# Antibody variants against a bacterial carboxymuconolactone decarboxylase family protein

Target, a carboxymuconolactone decarboxylase family protein: MPNHPRVDAERYAEGVAKYREIYGPDLPLAEHGSSDFFDLMMGHLFGEVWTGEALPVATRRLLVMGVLAAQHEFDTLGIQFSNALRTGELTTDQVREVVIQLIPYVGYPSSGSLFRVSETAIANHGAVK

Starting antibody Fv: VH: EVQLVQSGAEVKKPGSSVKVSCKASGGTFSYYYYSWVRQAPGQGLEWMGGILPIFGAINYAQKFQGRVTITADESTSTAYMELSSLRSEDTAVYYCARYNFLSPIILIDSWGQGTLVTVSS VL: NFMLTQPHSVSESPGKTVTISCTRSSGSIGKGYVYWYQQRPGSAPTTVIYRDKNVPSGVPDRFSGSIDSSSNSASLTISGLKTEDEADYYCQSWDDSNTQYVFGGGTKLTVL

Predicted complex (target, then binder):
């Protein structure tokens, strides 16, 4: 059944454009039709969910950051911090405020990882000696 | 520490195929993008394709579409590149390289040592 | 498809500064991060710049990268040039339209 992509080419392209707005330009993406999983992620998640107008991208990213912190997905959370800084959705002070907000919900034993990935994103965004 | 170890040099005849392996260590194999790059003698670097195993995302350079097959085996932490219908101009050193996309710092974190493939009659 | 055009060769004296350009032929240079690789004779390449301007751990801070949107180009700058910097240098960027990486043609740096 490789000949019937679940998502048409136009919706796939819309998903890719939204993905690039959210995550930037450097992750290689599969060709349309090469994977049902990837087609659905681009077409549905990014083409339909992230394109919704009821919440702006910045608000949606903060929601996702909360979920990632609760799941202890700190490397992926670091990617969100980096992209929020790149897009100007968050300043460095605001990234630190997000960390402060999340500490009581992840607990102090996990807060070291939360602190490390956020400060790494800040350092890579600015000039580093 | 060596992170990408490639298979040894090969001598092939025109019209045959070659399959080069790239065994990875360090990190979780499926979460990295494995890229294949070749370099003919005295020439520049030429990207051939790559794979991100966790999503099954495979990319081929247009020049090699139809002749190159890139695969990965998670159980052995090994990426493969197979080039078919070999010609003398396919003589090159073939490199694998690993991109770390799971970190906020996205960069190639290692290159393999290279595999010389010589195509001669 | 776009191409990345680099000068074929550049040369400069020890202690001086050299800049290697990487010009994108179509679409904006800002549409993809630019990576720079150094390759010494007989060796595998190594990364000297990632994501336009960042220098990896272990790479001397005399290496720097920049983007110039007006000329649609990236640049690798090496200050305080040393003889050990003599190598081939390649830029690379991702082409989203064709789902492929593109390398520049490479620049041979000679330190005289």

The site centred on the target's G24 to E31 loop, where hydrophobic L27, P28, L29 and A30 lie between acidic D26 and E31, with helical R20 and F38 nearby. HC and LC mark the antibody's heavy and light chains, and unprefixed residues are the target's. Numbering is sequential along each chain.

All structures and outcomes here are computer predictions, not measurements. Each candidate was built on, and compared with, the incumbent, the best design up to that point.

## 1. LC K53->V

This swap underperformed the starting design in silico. The CDR-L2 lysine had no steady target contact, yet the valine version could not be placed reliably. The contacts did not explain the loss.

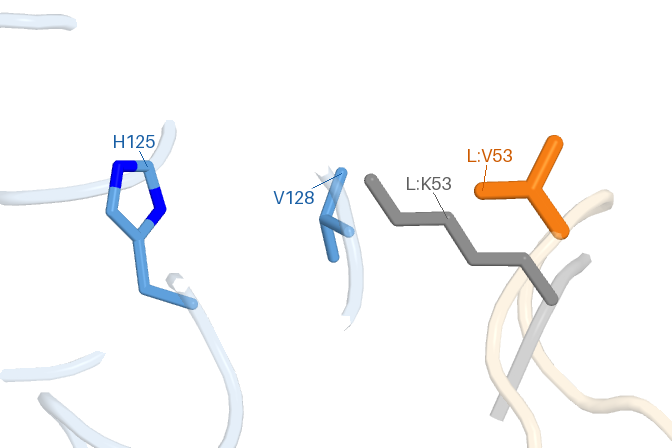
LC K53->V near H125 and V128, with the old side chain gray, the new one orange and target residues blue. Dashes in these pictures mark polar contacts in a single prediction; some don't hold up in repeat predictions, and the text doesn't count them.

## 2. HC A57->W / HC N59->A / HC P104->R

Together these were expected to reduce affinity. In CDR-H2, HC A57 had rested on A30 and HC N59 had hydrogen-bonded to the L29 backbone, while HC P104 in CDR-H3 had touched G78. No dependable pose emerged. Alanine cannot make that side-chain bond, and the larger residues may have crowded the interface, but the effects could not be separated.

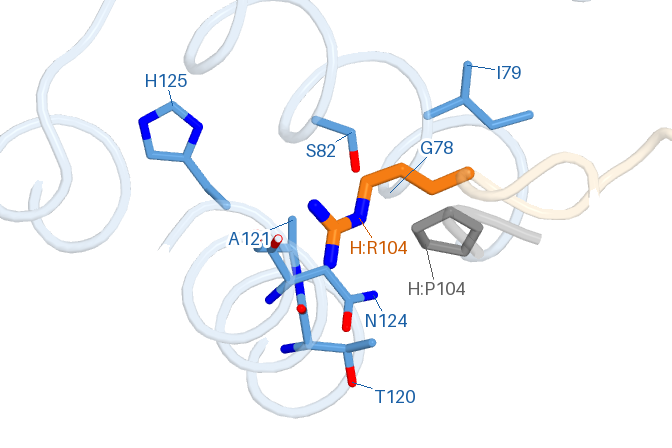
HC P104->R laid onto the earlier design's pose, near G78, I79, S82 and N124.

## 3. HC A57->I

The candidate outperformed the start in silico and became the incumbent. Alanine had packed only against A30, whereas isoleucine also reached F38. The larger hydrophobic side chain probably filled this patch better, outweighing the loss of LC T99's packing against E31.

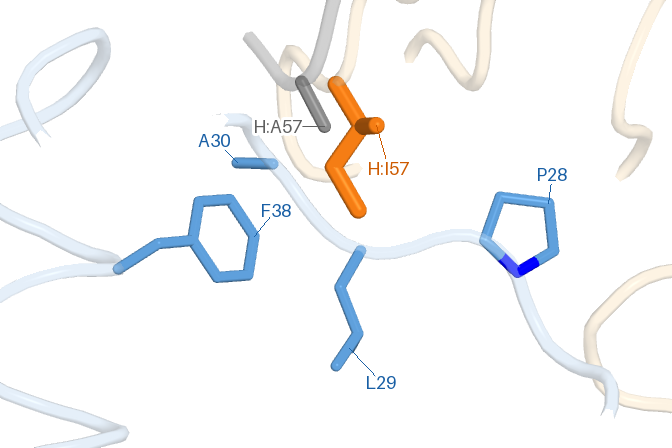
HC A57->I beside P28, L29, A30 and F38.

## 4. HC N59->L / HC F101->V / LC R51->H

Predicted affinity fell sharply, and the binding mode became uncertain. The original residues had supplied the L29 backbone hydrogen bond, CDR-H3's aromatic packing against L27 and P28, and CDR-L2's salt bridge to D26. Disturbing all these holds on the loop at once probably cost too much.

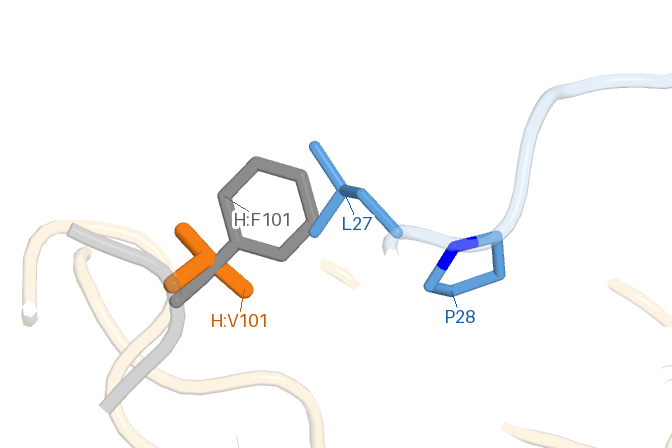
HC F101->V beside L27 and P28.

## 5. HC Y99->I

In silico, this underperformed the incumbent. The CDR-H3 tyrosine had grazed L27 and P28, while isoleucine made no lasting contact. In this pose the shorter side chain may have been out of reach.

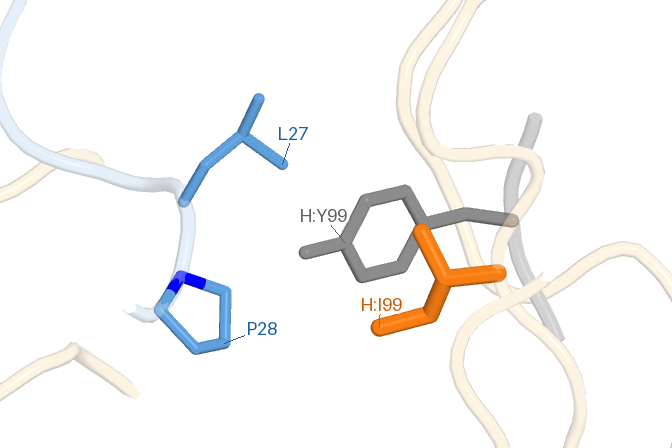
HC Y99->I with L27 and P28.

## 6. HC P104->H / LC Y35->K / LC W94->I

This trio was expected to enhance affinity and was carried forward. The pose shifted, and HC H104 packed against Y23, L27 and I79, where proline had met G78 and I79. The CDR-L1 swap removed LC Y35's hydrogen bond to D26. In CDR-L3, LC W94's packing on P28 gave way to glancing contacts with R20, P25, D26 and P28.

Elsewhere, LC K31 gained a backbone hydrogen bond to R20 and LC N54 reached V128, although HC I105 left T120 and LC R51 approached the similarly charged R86. The gain may have come from this overall reseating.

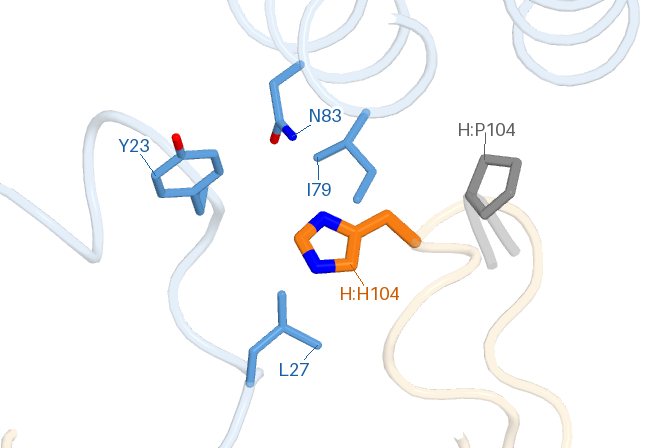
HC P104->H near Y23, L27, I79 and N83, with the old binder laid onto the new pose.

## 7. HC H104->V / LC G32->W / LC N98->Y

The combination underperformed badly in silico and gave no trustworthy pose. LC N98 in CDR-L3 had hydrogen-bonded to R20 and the backbones of L27 and L29, a network that bulky tyrosine seemed unlikely to preserve. Losing the histidine's packing, or putting tryptophan where a CDR-L1 glycine had skimmed R20 and P25, could also have contributed.

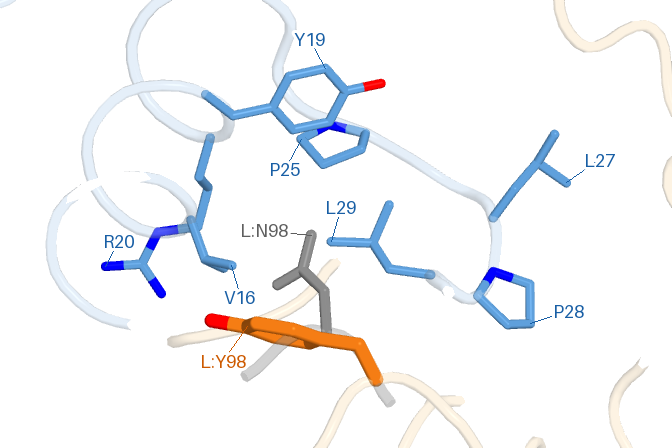
LC N98->Y among V16, R20, L27 and L29.

## 8. HC I57->V / LC G30->S / LC G32->M

These swaps were expected to reduce affinity. HC V57 kept isoleucine's partners, L29, A30 and F38, and LC S30, like the glycine, made no steady contact. LC M32 packed against R20 and P25, but the bonds around R20 changed. LC K31 and LC D95 lost their backbone hydrogen bonds to it, and LC D96 traded its salt bridge for a backbone bond. That disruption may have outweighed the added packing.

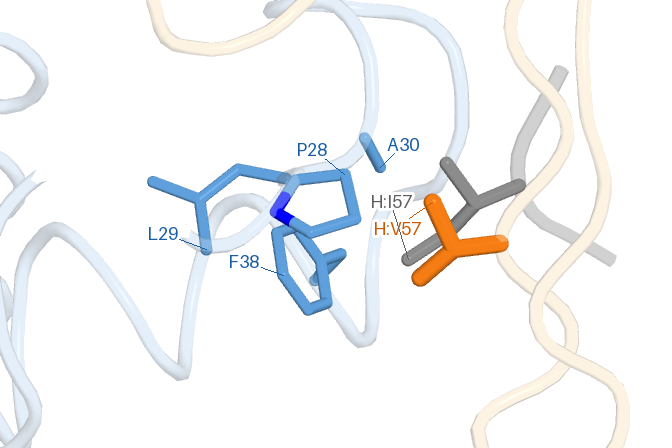
HC I57->V next to P28, L29, A30 and F38.

## 9. HC F101->M / HC I106->K / LC S97->W

Predicted affinity was essentially unchanged, so the incumbent stayed. HC M101 retained the packing against L27 and P28, and HC K106 firmed up a marginal contact with N124. In CDR-L3, tryptophan lay against Y12, A13 and V16, where serine had brushed V16 and L29. More contact brought no evident net benefit.

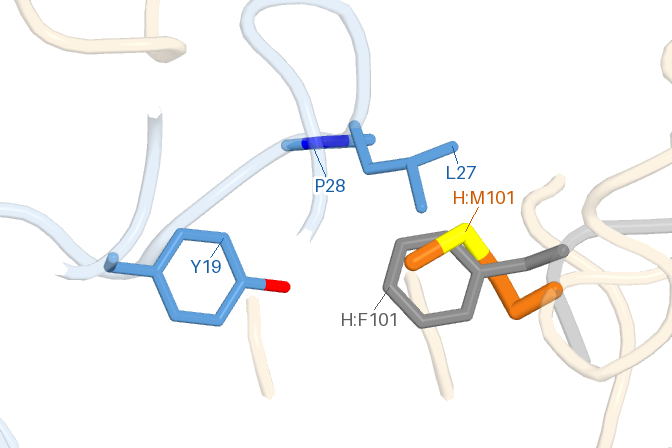
HC F101->M with Y19, L27 and P28.

## 10. LC K35->Y

The reversion roughly tied with the incumbent in silico and was not kept. Unlike lysine, tyrosine hydrogen-bonded to and packed against D26, and HC I106 reached D26 too. That bond therefore looked dispensable, suggesting that candidate 6 owed its gain to one or both of its other swaps.

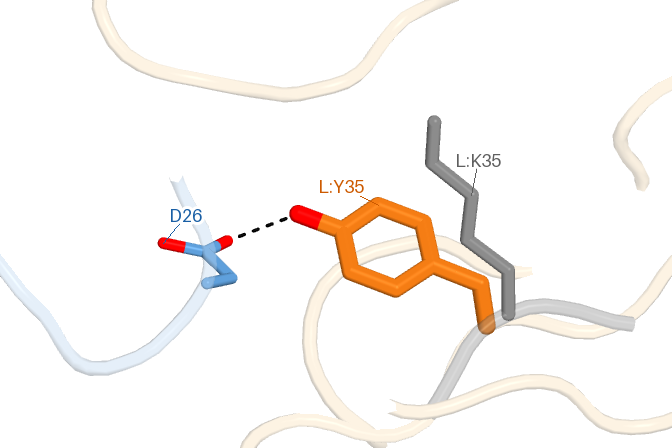
LC K35->Y beside D26.

## 11. LC T99->D

This single swap was expected to reduce affinity greatly. In the incumbent, the CDR-L3 threonine hydrogen-bonded to and packed against E31. With aspartate, the complex could not be modelled confidently. Repulsion between the two carboxylates was the likely cause.

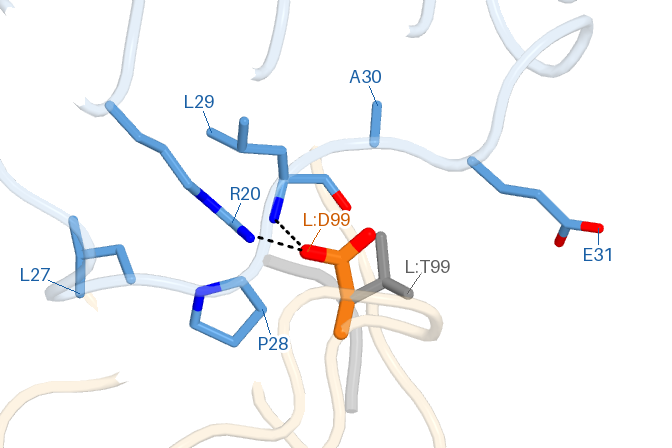
LC T99->D near R20 and the loop from L27 to E31.

## 12. HC N59->D / HC S103->D / LC N54->L

The candidate underperformed in silico by a wide margin. HC D59 lost the L29 backbone bond and merely skimmed P28 through E31, while LC T99 lost its bond to E31. HC position 103 made no steady contact either way, and LC position 54 kept V128. Suspicion thus fell on HC D59, which replaced a hydrogen-bond donor with negative charge near E31, though it was not tested alone.

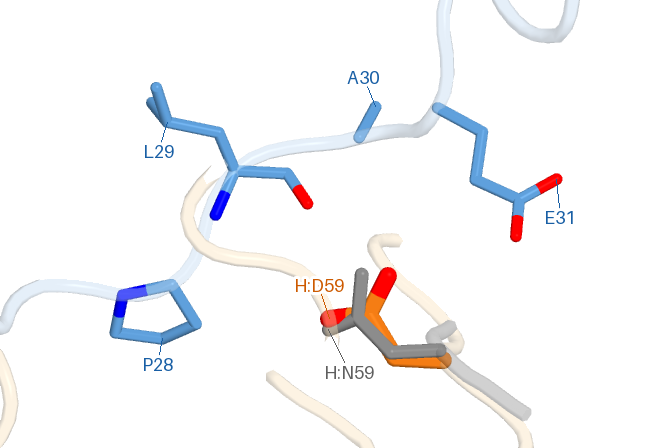
HC N59->D alongside P28, L29, A30 and E31.

## 13. HC I57->W / HC H104->T / LC K53->Y

The computed result was about level, leaving the incumbent in place. HC W57 kept isoleucine's contacts and added packing on P28 and a hydrogen bond to its backbone. LC Y53 rested on V128, where lysine had grazed K129. However, HC T104 exchanged Y23, L27 and I79 for G78, and LC D96 lost its R20 salt bridge. Gains and losses may have cancelled.

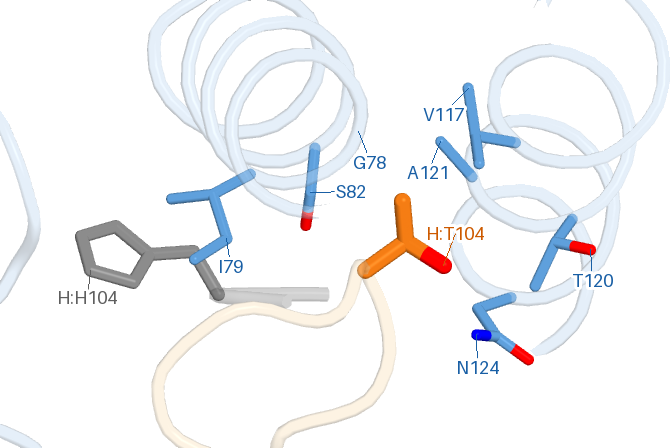
HC H104->T near G78, I79, S82 and N124, with the old binder laid onto the new pose.

## 14. HC Y99->I / HC H104->P / HC I105->D

These CDR-H3 swaps outperformed the incumbent in silico and were kept. HC I99 packed against L27 and HC D105 against N124, both previously faint contacts. HC P104 gave up histidine's packing and only brushed S82 and N83.

HC L107 also reached D26, LC I94 met P25, and LC Y33 hydrogen-bonded to R86, while losses included the LC D96 salt bridge and HC F101's contact with P28. Since HC Y99->I alone had underperformed in candidate 5, either its effect depended on context or its companions compensated.

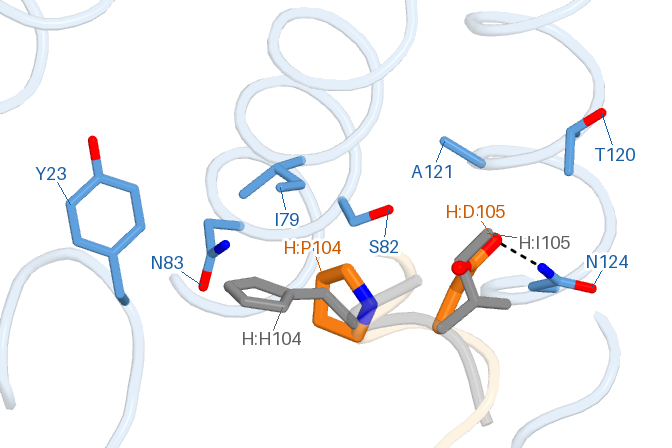
HC I105->D / HC H104->P near Y23, I79, S82, N83 and N124.

## The resulting design

Candidate 14 was the best overall and far outperformed the start in silico. Its net changes were HC A57->I / HC Y99->I / HC I105->D / LC Y35->K / LC W94->I.

Final sequence: VH: EVQLVQSGAEVKKPGSSVKVSCKASGGTFSYYYYSWVRQAPGQGLEWMGGILPIFGIINYAQKFQGRVTITADESTSTAYMELSSLRSEDTAVYYCARINFLSPDILIDSWGQGTLVTVSS VL: NFMLTQPHSVSESPGKTVTISCTRSSGSIGKGYVKWYQQRPGSAPTTVIYRDKNVPSGVPDRFSGSIDSSSNSASLTISGLKTEDEADYYCQSIDDSNTQYVFGGGTKLTVL

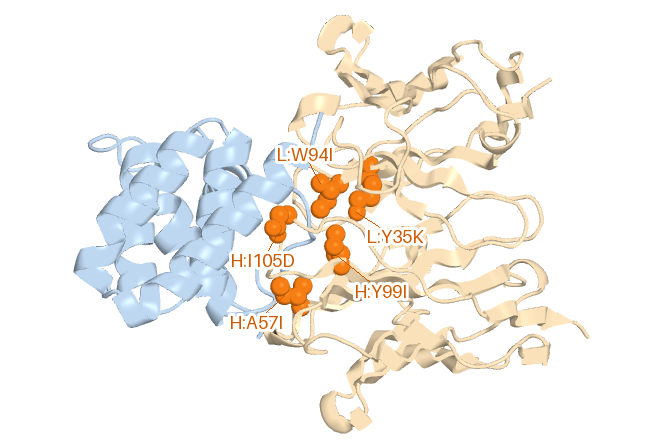
The final complex, with the target pale blue, the binder pale orange and side chains that differ from the start as orange spheres.

## What this target wants from a binder

The predictions favored hydrophobic cover for the middle of the loop, with HC Y33, HC I99, HC F101, LC I94 and LC Y101 around L27 and P28. They also favored a sizeable hydrophobe at HC position 57 to span A30 and F38, where isoleucine gave the only gain traced to a single swap.

Around that core, the preferred designs kept compact, neutral hydrogen-bonding residues: HC N59 for the L29 backbone, LC N98 for R20 and the loop backbone, and LC T99 for E31. LC R51 supplied a positive partner for D26. Of these, only LC T99 was changed alone.

The clearest thing to avoid was negative charge near E31. Combined swaps also argued, less directly, against replacing those asparagines or adding bulk at LC G32 beside R20. Extra packing did not by itself guarantee better predicted binding.